# Designing a minibinder against an Anaerococcus NADH dehydrogenase subunit

The site on the target, the 24 kDa subunit of respiratory-chain NADH dehydrogenase from Anaerococcus, mixes aromatic and aliphatic side chains with many acidic ones. A binder has to cover the nonpolar surface without stranding charged groups away from water. Its starting point is a helical minibinder of 86 residues that approaches with helices 1 and 4.

Target sequence: MKIQVCAGARCTMLGSDIIYNRLSDFVEEFNNRIYKGDLDVQEIELEIEMVTCNDVCKKNKKNSPVVIVDGKIFTNAKTQVIMEYILDKAFEENFK

Starting binder: SRKILLYLVNYIEIFVIFNSDDEEFVEKMKEKFEELKEEIESEEEEPEEILKKLKRLLNILKKKFPESFVSFLKRLIEKAEKLINQ

A model of the two together, with the target as the first chain:
Amino acid sequence: MKIQVCAGARCTMLGSDIIYNRLSDFVEEFNNRIYKGDLDVQEIELEIEMVTCNDVCKKNKKNSPVVIVDGKIFTNAKTQVIMEYILDKAFEENFK
Amino acid sequence: SRKILLYLVNYIEIFVIFNSDDEEFVEKMKEKFEELKEEIESEEEEPEEILKKLKRLLNILKKKFPESFVSFLKRLIEKAEKLINQ
Repeated sequence: MKIQVCAGARCTMLGSDIIYNRLSDFVEEFNNRIYKGDLDVQEIELEIEMVTCNDVCKKNKKNSPVVIVDGKIFTNAKTQVIMEYILDKAFEENFK
Repeated sequence: SRKILLYLVNYIEIFVIFNSDDEEFVEKMKEKFEELKEEIESEEEEPEEILKKLKRLLNILKKKFPESFVSFLKRLIEKAEKLINQ
């Protein structure tokens, strides 16, 4: 599961760097539990990266900050909402 | 059932860790989650009893956290419960 945080100037001014840092710590903890065997090795591993500005931020400044999770776009992103989505999605993928 | 319960407990623990500012409370909850993981791995208790304990932990969380936080955890427990009972 890939998490993409917008690195655009507007998103950064609105806290996308803080969002990236919090989500990175969350990703690390989640993946470490896979590596330790607390979760199955076939568990969906999480990836996070900063990405360049996209059209969503440019169309409306109220959309900032933007986070994308496997193509799903979150505008005015909140870390709690992103974490909820990630955990819901990961649970569904592991127990279809 | 054991795999579903272990995933559920780990997911709830991670969510609590990253959405709470109270470190002392988080450490207390980690201890309770570790106890539950040990109970699940030992297979001493039925899945229904583990789910009951998780629901009691949610009642503790309701006192410290917003409804949206607890509502998510409740939905996750319900998903796991349906899978176990199918």

All structures and binding outcomes here are computed predictions, with no experiment behind them.

Trial 1. Leucine in place of the binder's Ala80 is predicted to diminish binding. Alanine sits against target Phe91, whereas leucine only grazes that ring, suggesting that the larger side chain fits poorly here. The starting design remains the current lead.

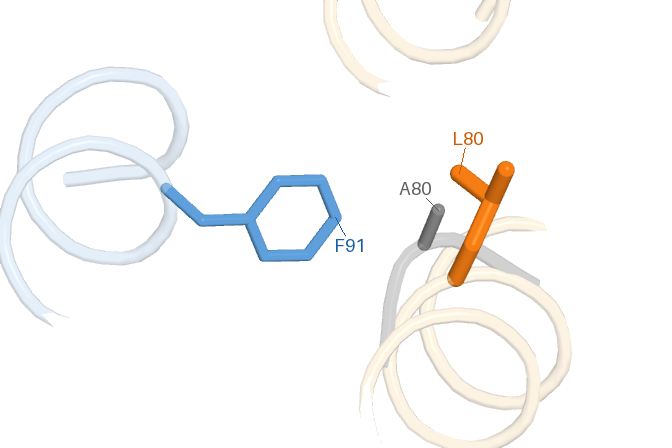
Leucine in place of Ala80 near target Phe91, with the old side chain gray, the new one orange and target residues blue. Throughout, dashed lines are the polar contacts of just the one model drawn; some don't hold up in repeat predictions, and the text doesn't count them.

Trial 2. With glutamine in place of Phe69, on helix 4, the design is expected to be a stronger binder. Phenylalanine hardly reaches target Gln80, but glutamine lies against it and forms a hydrogen bond. An amide plausibly suits this polar spot, although contacts also shift along helix 1. This becomes the current lead.

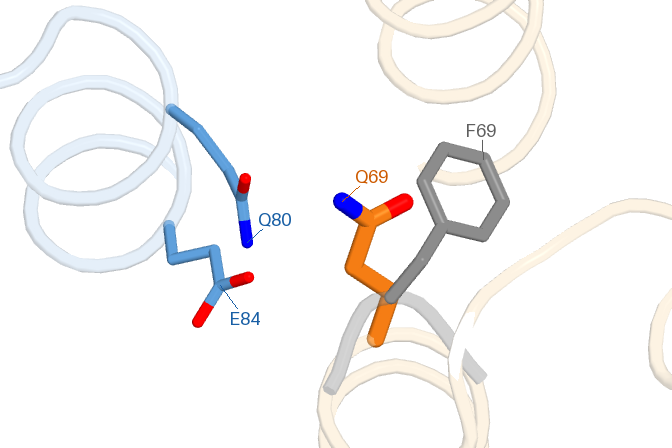
Glutamine in place of Phe69, with target Gln80 and Glu84.

Trial 3. Arginine in place of the new Gln69 is predicted to destabilize the complex greatly. The hydrogen bond to target Gln80 disappears, and arginine merely brushes Gln80 and Glu84. It forms no salt bridge, so its charge apparently earns nothing. Glutamine stays.

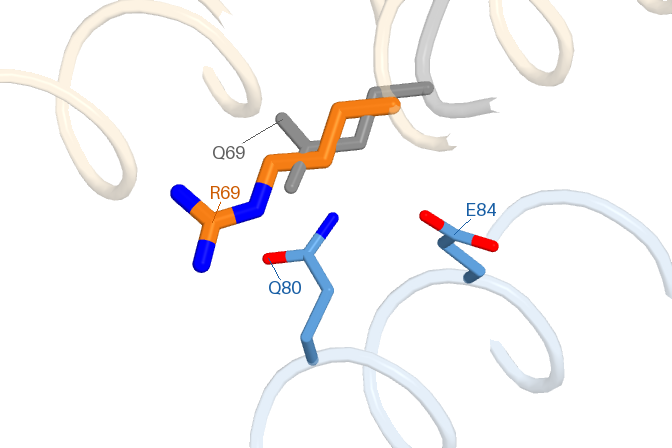
Arginine in place of Gln69, with target Gln80 and Glu84.

Trial 4. Tyrosine in place of Phe72, on helix 4, makes a much poorer predicted binder. Both rings rest on target Glu84 and Leu87, and tyrosine also reaches Asp88. Its hydroxyl gains no hydrogen bond and may crowd this acidic edge. The edit is dropped.

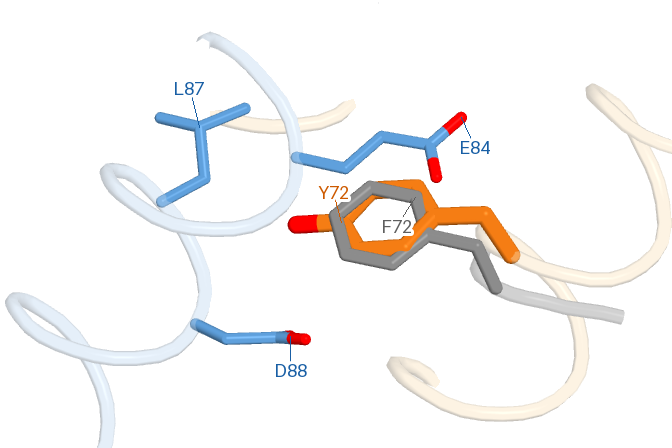
Tyrosine in place of Phe72, with target Glu84, Leu87 and Asp88.

Trial 5. Valine in place of Tyr7, on helix 1, is predicted to boost binding. Tyrosine touches target Tyr35 and Phe95 and hydrogen-bonds to the Tyr35 backbone. Valine gives up Tyr35 and nestles against Phe91 and Phe95, where a compact nonpolar group seems to fit better. The current lead now carries Val7 and Gln69.

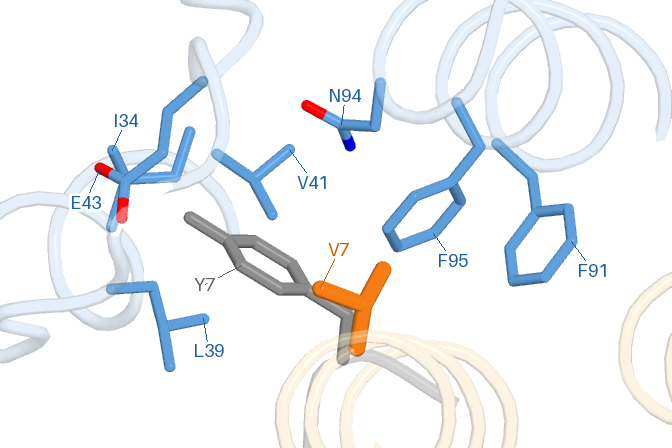
Valine in place of Tyr7, with target residues including Leu39, Val41, Phe91 and Phe95.

Trial 6. Leucine in place of Glu13, together with tyrosine in place of Leu76, is expected to give a far weaker binder. On helix 1, the salt bridge to target Arg33 is lost. On helix 4, tyrosine keeps leucine's contact with target Phe91 and adds a hydrogen bond to the Leu87 backbone. This trial cannot separate the edits, and neither is kept.

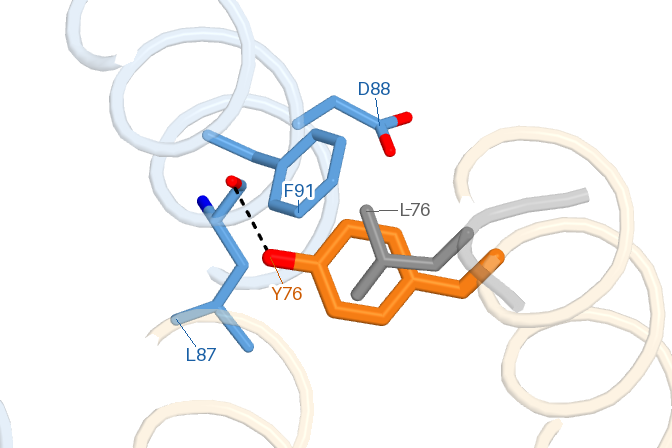
Tyrosine in place of Leu76, with target Leu87, Asp88 and Phe91.

Trial 7. On its own, tyrosine in place of Leu76 is predicted to diminish binding sharply. It hydrogen-bonds to the backbone of target Leu87 and Asp88 but leaves Phe91, while binder Phe15 and Phe72 both lose Leu87. The bulky ring probably disrupts its neighbors' packing. It could suffice to explain trial 6, leaving the value of Glu13 unsettled. Leucine is retained.

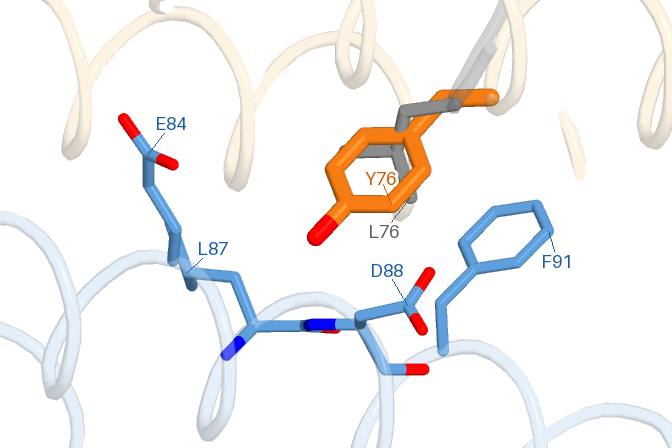
Tyrosine in place of Leu76, with target Glu84, Leu87, Asp88 and Phe91.

Trial 8. Lysine in place of Phe72 is predicted to destabilize the complex severely. Lysine forms a salt bridge with target Glu84 but abandons Leu87, as does binder Phe15. An ion pair seems a poor exchange for the ring's nonpolar cover, and the current lead stands.

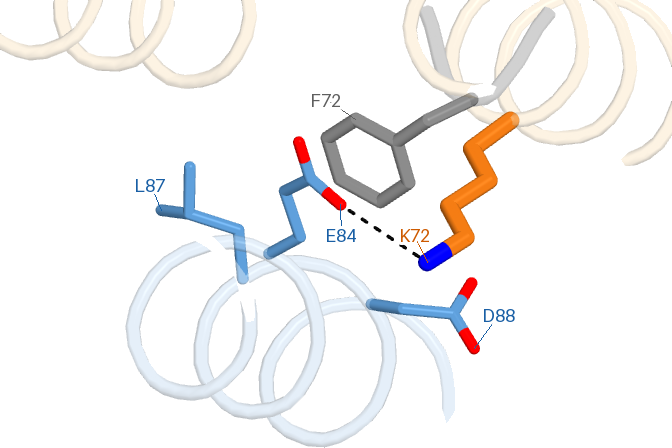
Lysine in place of Phe72, with target Glu84, Leu87 and Asp88.

Trial 9. Serine in place of Ile14 and phenylalanine in place of Asn19, both on helix 1, yield a poorer predicted binder. Isoleucine covers target Phe26, Phe30 and Arg33, while serine instead hydrogen-bonds to Glu29 and Arg33. Phenylalanine adds target Met83 to the existing Gln80 contact. Uncovering the target's rings is a plausible cost, but neither edit is tested alone. Both are discarded.

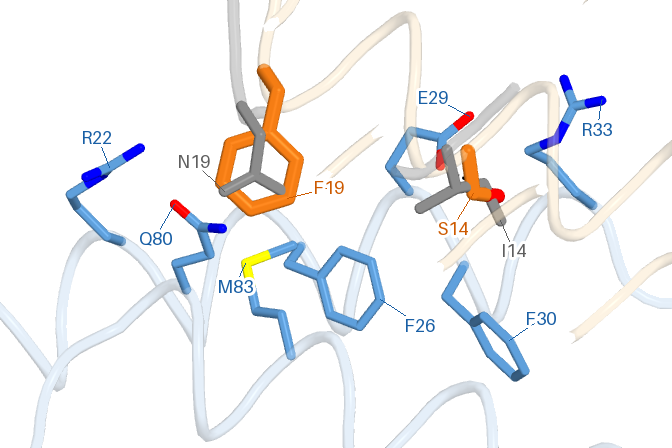
Serine in place of Ile14 and phenylalanine in place of Asn19, with target residues including Phe26, Phe30, Arg33, Gln80 and Met83.

Trial 10. Arginine in place of Lys79, on helix 4, leaves predicted binding about the same. Both touch target Phe91 and pair with Asp88. Arginine trades the salt bridge to Glu92 for a hydrogen bond to the Asp88 backbone, apparently an even exchange. The current lead keeps lysine.

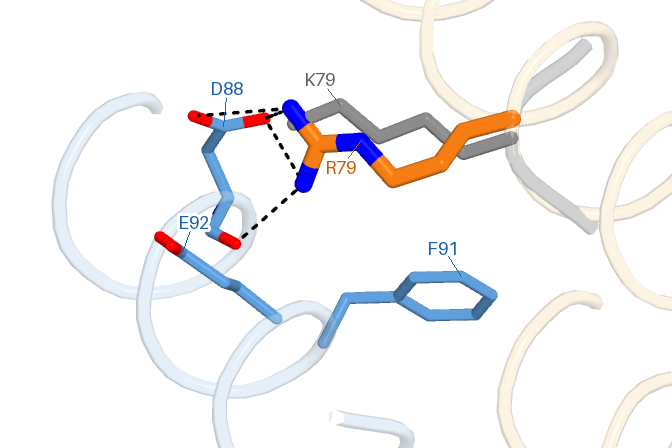
Arginine in place of Lys79, with target Asp88, Phe91 and Glu92.

Trial 11. Asparagine in place of Leu6, with phenylalanine in place of Tyr11, is predicted to stabilize the complex. Leucine scarcely meets target Leu39, whereas asparagine hydrogen-bonds to the loop backbone at Asp38 and Asp40. Phenylalanine loses tyrosine's hydrogen bond to target Asn94, keeps Phe30, Leu87, Ala90 and Phe91, and adds Leu39 and Val41. Each helix 1 edit appears to suit its surroundings, though the credit cannot be divided. Both join the current lead.

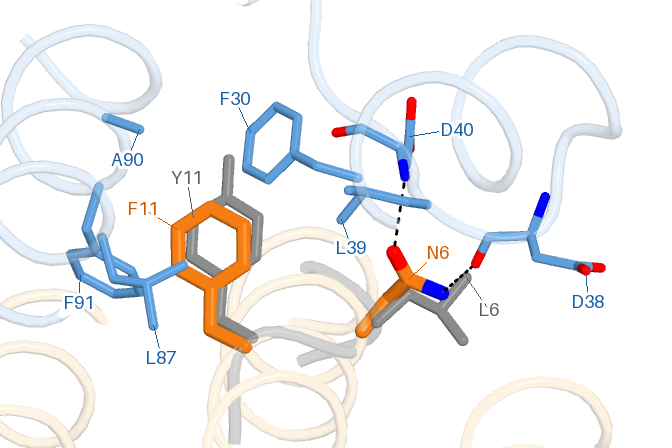
Phenylalanine in place of Tyr11 and asparagine in place of Leu6, with target residues including Phe30, Asp38, Leu39, Asp40 and Phe91.

Trial 12. With leucine in place of Phe72, the design is expected to be a much weaker binder. Leucine still meets target Glu84 and Leu87 and adds Asp88, but binder Phe15 loses Glu84 and Leu87. Taken with trials 4 and 8, this suggests that phenylalanine's particular shape matters, beyond being nonpolar. Phe72 stays.

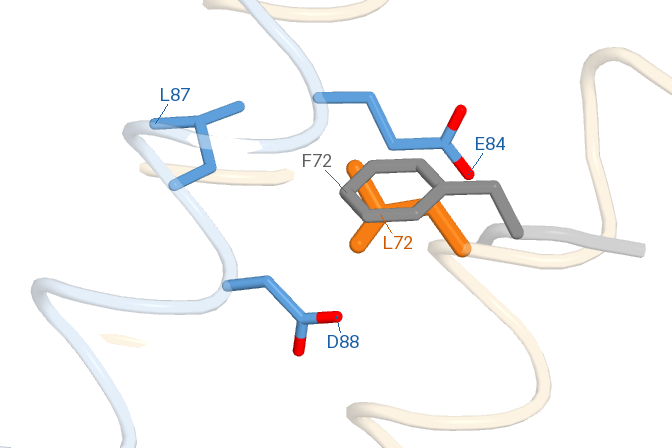
Leucine in place of Phe72, with target Glu84, Leu87 and Asp88.

Trial 13. Glutamine in place of Asn6 and leucine in place of Phe18 give a far poorer predicted binder. Glutamine retains the backbone hydrogen bond to target Asp38 but not to Asp40. Leucine, farther along helix 1, keeps target Asp25, Phe26 and Met83 but loses Glu29, and its backbone no longer bonds to Arg22. Either loss could be responsible, and the pair is set aside.

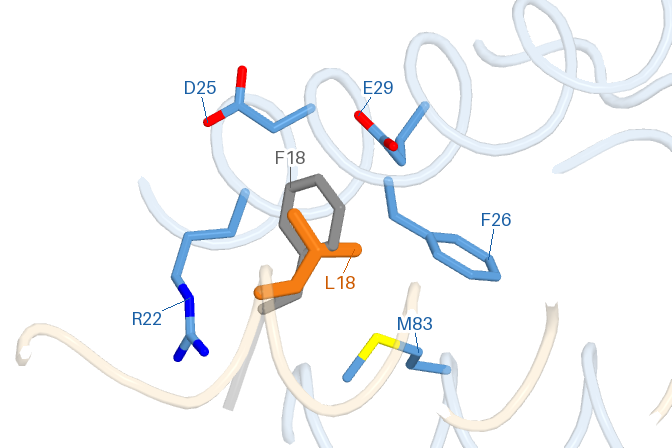
Leucine in place of Phe18, with target Arg22, Asp25, Phe26, Glu29 and Met83.

Trial 14. Leucine in place of Lys3 on helix 1, plus phenylalanine in place of Leu83 on helix 4, is predicted to diminish binding greatly. Leucine touches target Asp40 and Phe95 as lysine does, while phenylalanine keeps Phe91 but loses Phe95. Binder Phe11 also shifts away from target Leu39, Val41 and Ala90, hinting at a wider misfit that cannot be assigned to either edit. Neither carries forward.

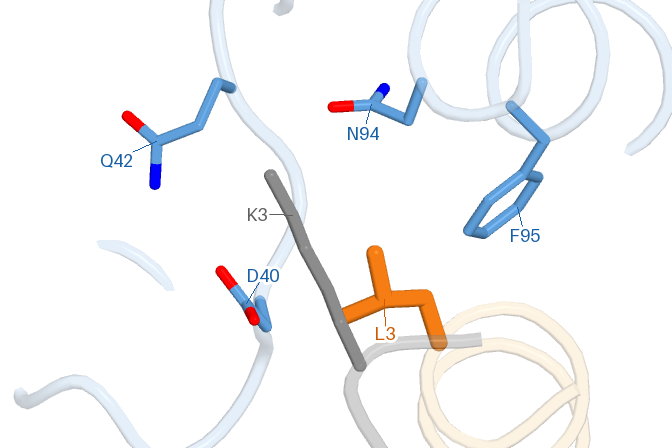
Leucine in place of Lys3, with target Asp40, Gln42, Asn94 and Phe95.

Trial 15. Threonine in place of Asn19 and proline in place of Gln69 leave the predicted stability of the complex essentially unchanged. Both settle against target Gln80, which the old side chains only skim. Gln69 lacks its earlier hydrogen bond in the current lead, so there may be little to lose. The current lead is unchanged.

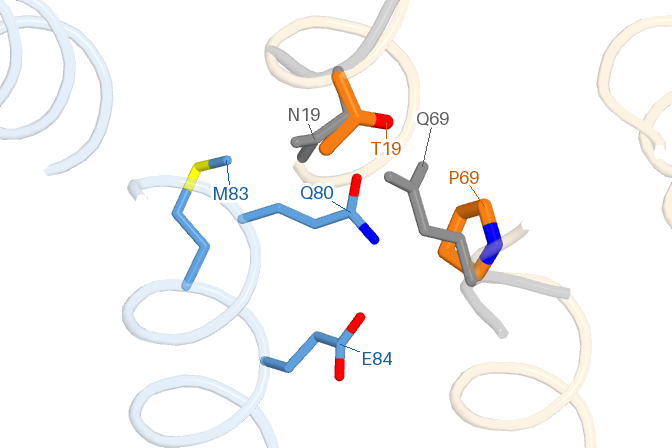
Threonine in place of Asn19 and proline in place of Gln69, with target Gln80, Met83 and Glu84.

Trial 16. Methionine in place of Ile14 is predicted to destabilize the complex substantially. It preserves contact with target Phe26, Phe30 and Arg33 and adds Glu29, yet binder Phe11 again leaves target Leu39, Val41 and Ala90. Isoleucine's branched shape may help seat that neighboring ring, and it is retained.

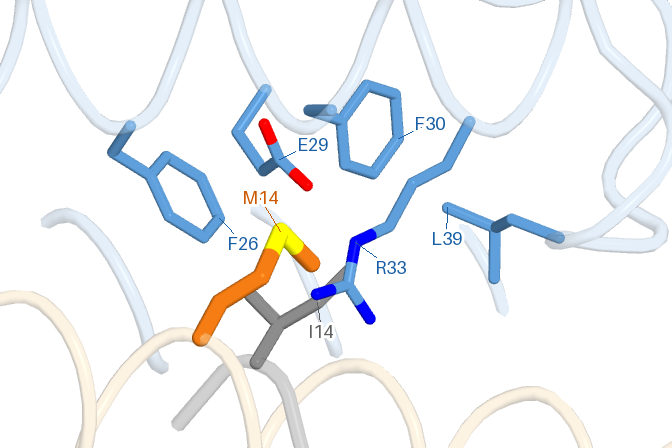
Methionine in place of Ile14, with target Phe26, Glu29, Phe30, Arg33 and Leu39.

The best design overall comes from trial 11 and carries Asn6, Val7, Phe11 and Gln69. It is a far better predicted binder than the start, and its interface is modelled with confidence.

Final binder: SRKILNVLVNFIEIFVIFNSDDEEFVEKMKEKFEELKEEIESEEEEPEEILKKLKRLLNILKKKFPESQVSFLKRLIEKAEKLINQ

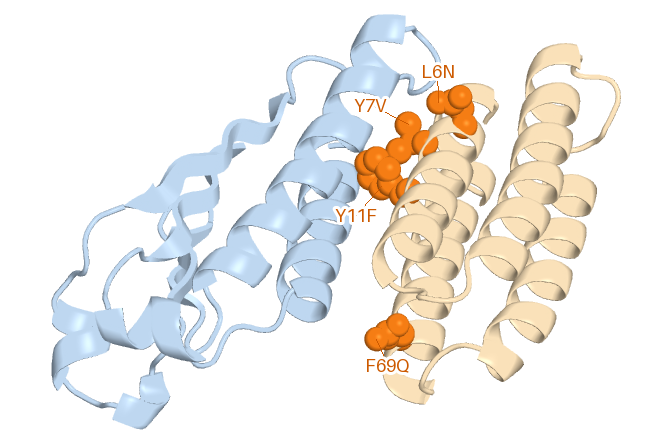
The final complex, with the target pale blue, the binder pale orange and side chains that differ from the start as orange spheres.

## What the predictions favor

The predictions favor closely fitted nonpolar side chains at the center. On helix 1, compact Val7 meets target Phe91 and Phe95, Phe11 spans target Phe30, Leu39, Val41 and Leu87, and branched Ile14 covers target Phe26 and Phe30. On helix 4, the preference is for phenylalanine at 72 against target Leu87, leucine at 76 against Phe91, and a small residue at 80. Binder Phe15, Phe18 and Leu83 extend this surface, though none is varied alone.

Polar groups suit the rim. Binder Asn6 reaches the target's loop backbone, Glu13 pairs with target Arg33, and either lysine or arginine at 79 pairs with target Asp88. At binder position 69, glutamine is favored over phenylalanine or arginine.

The edits to avoid are those that trade nonpolar cover for a hydrogen bond or salt bridge, and those that pull binder Phe11 or Phe15 off their partners, even when the new side chain gains contacts of its own.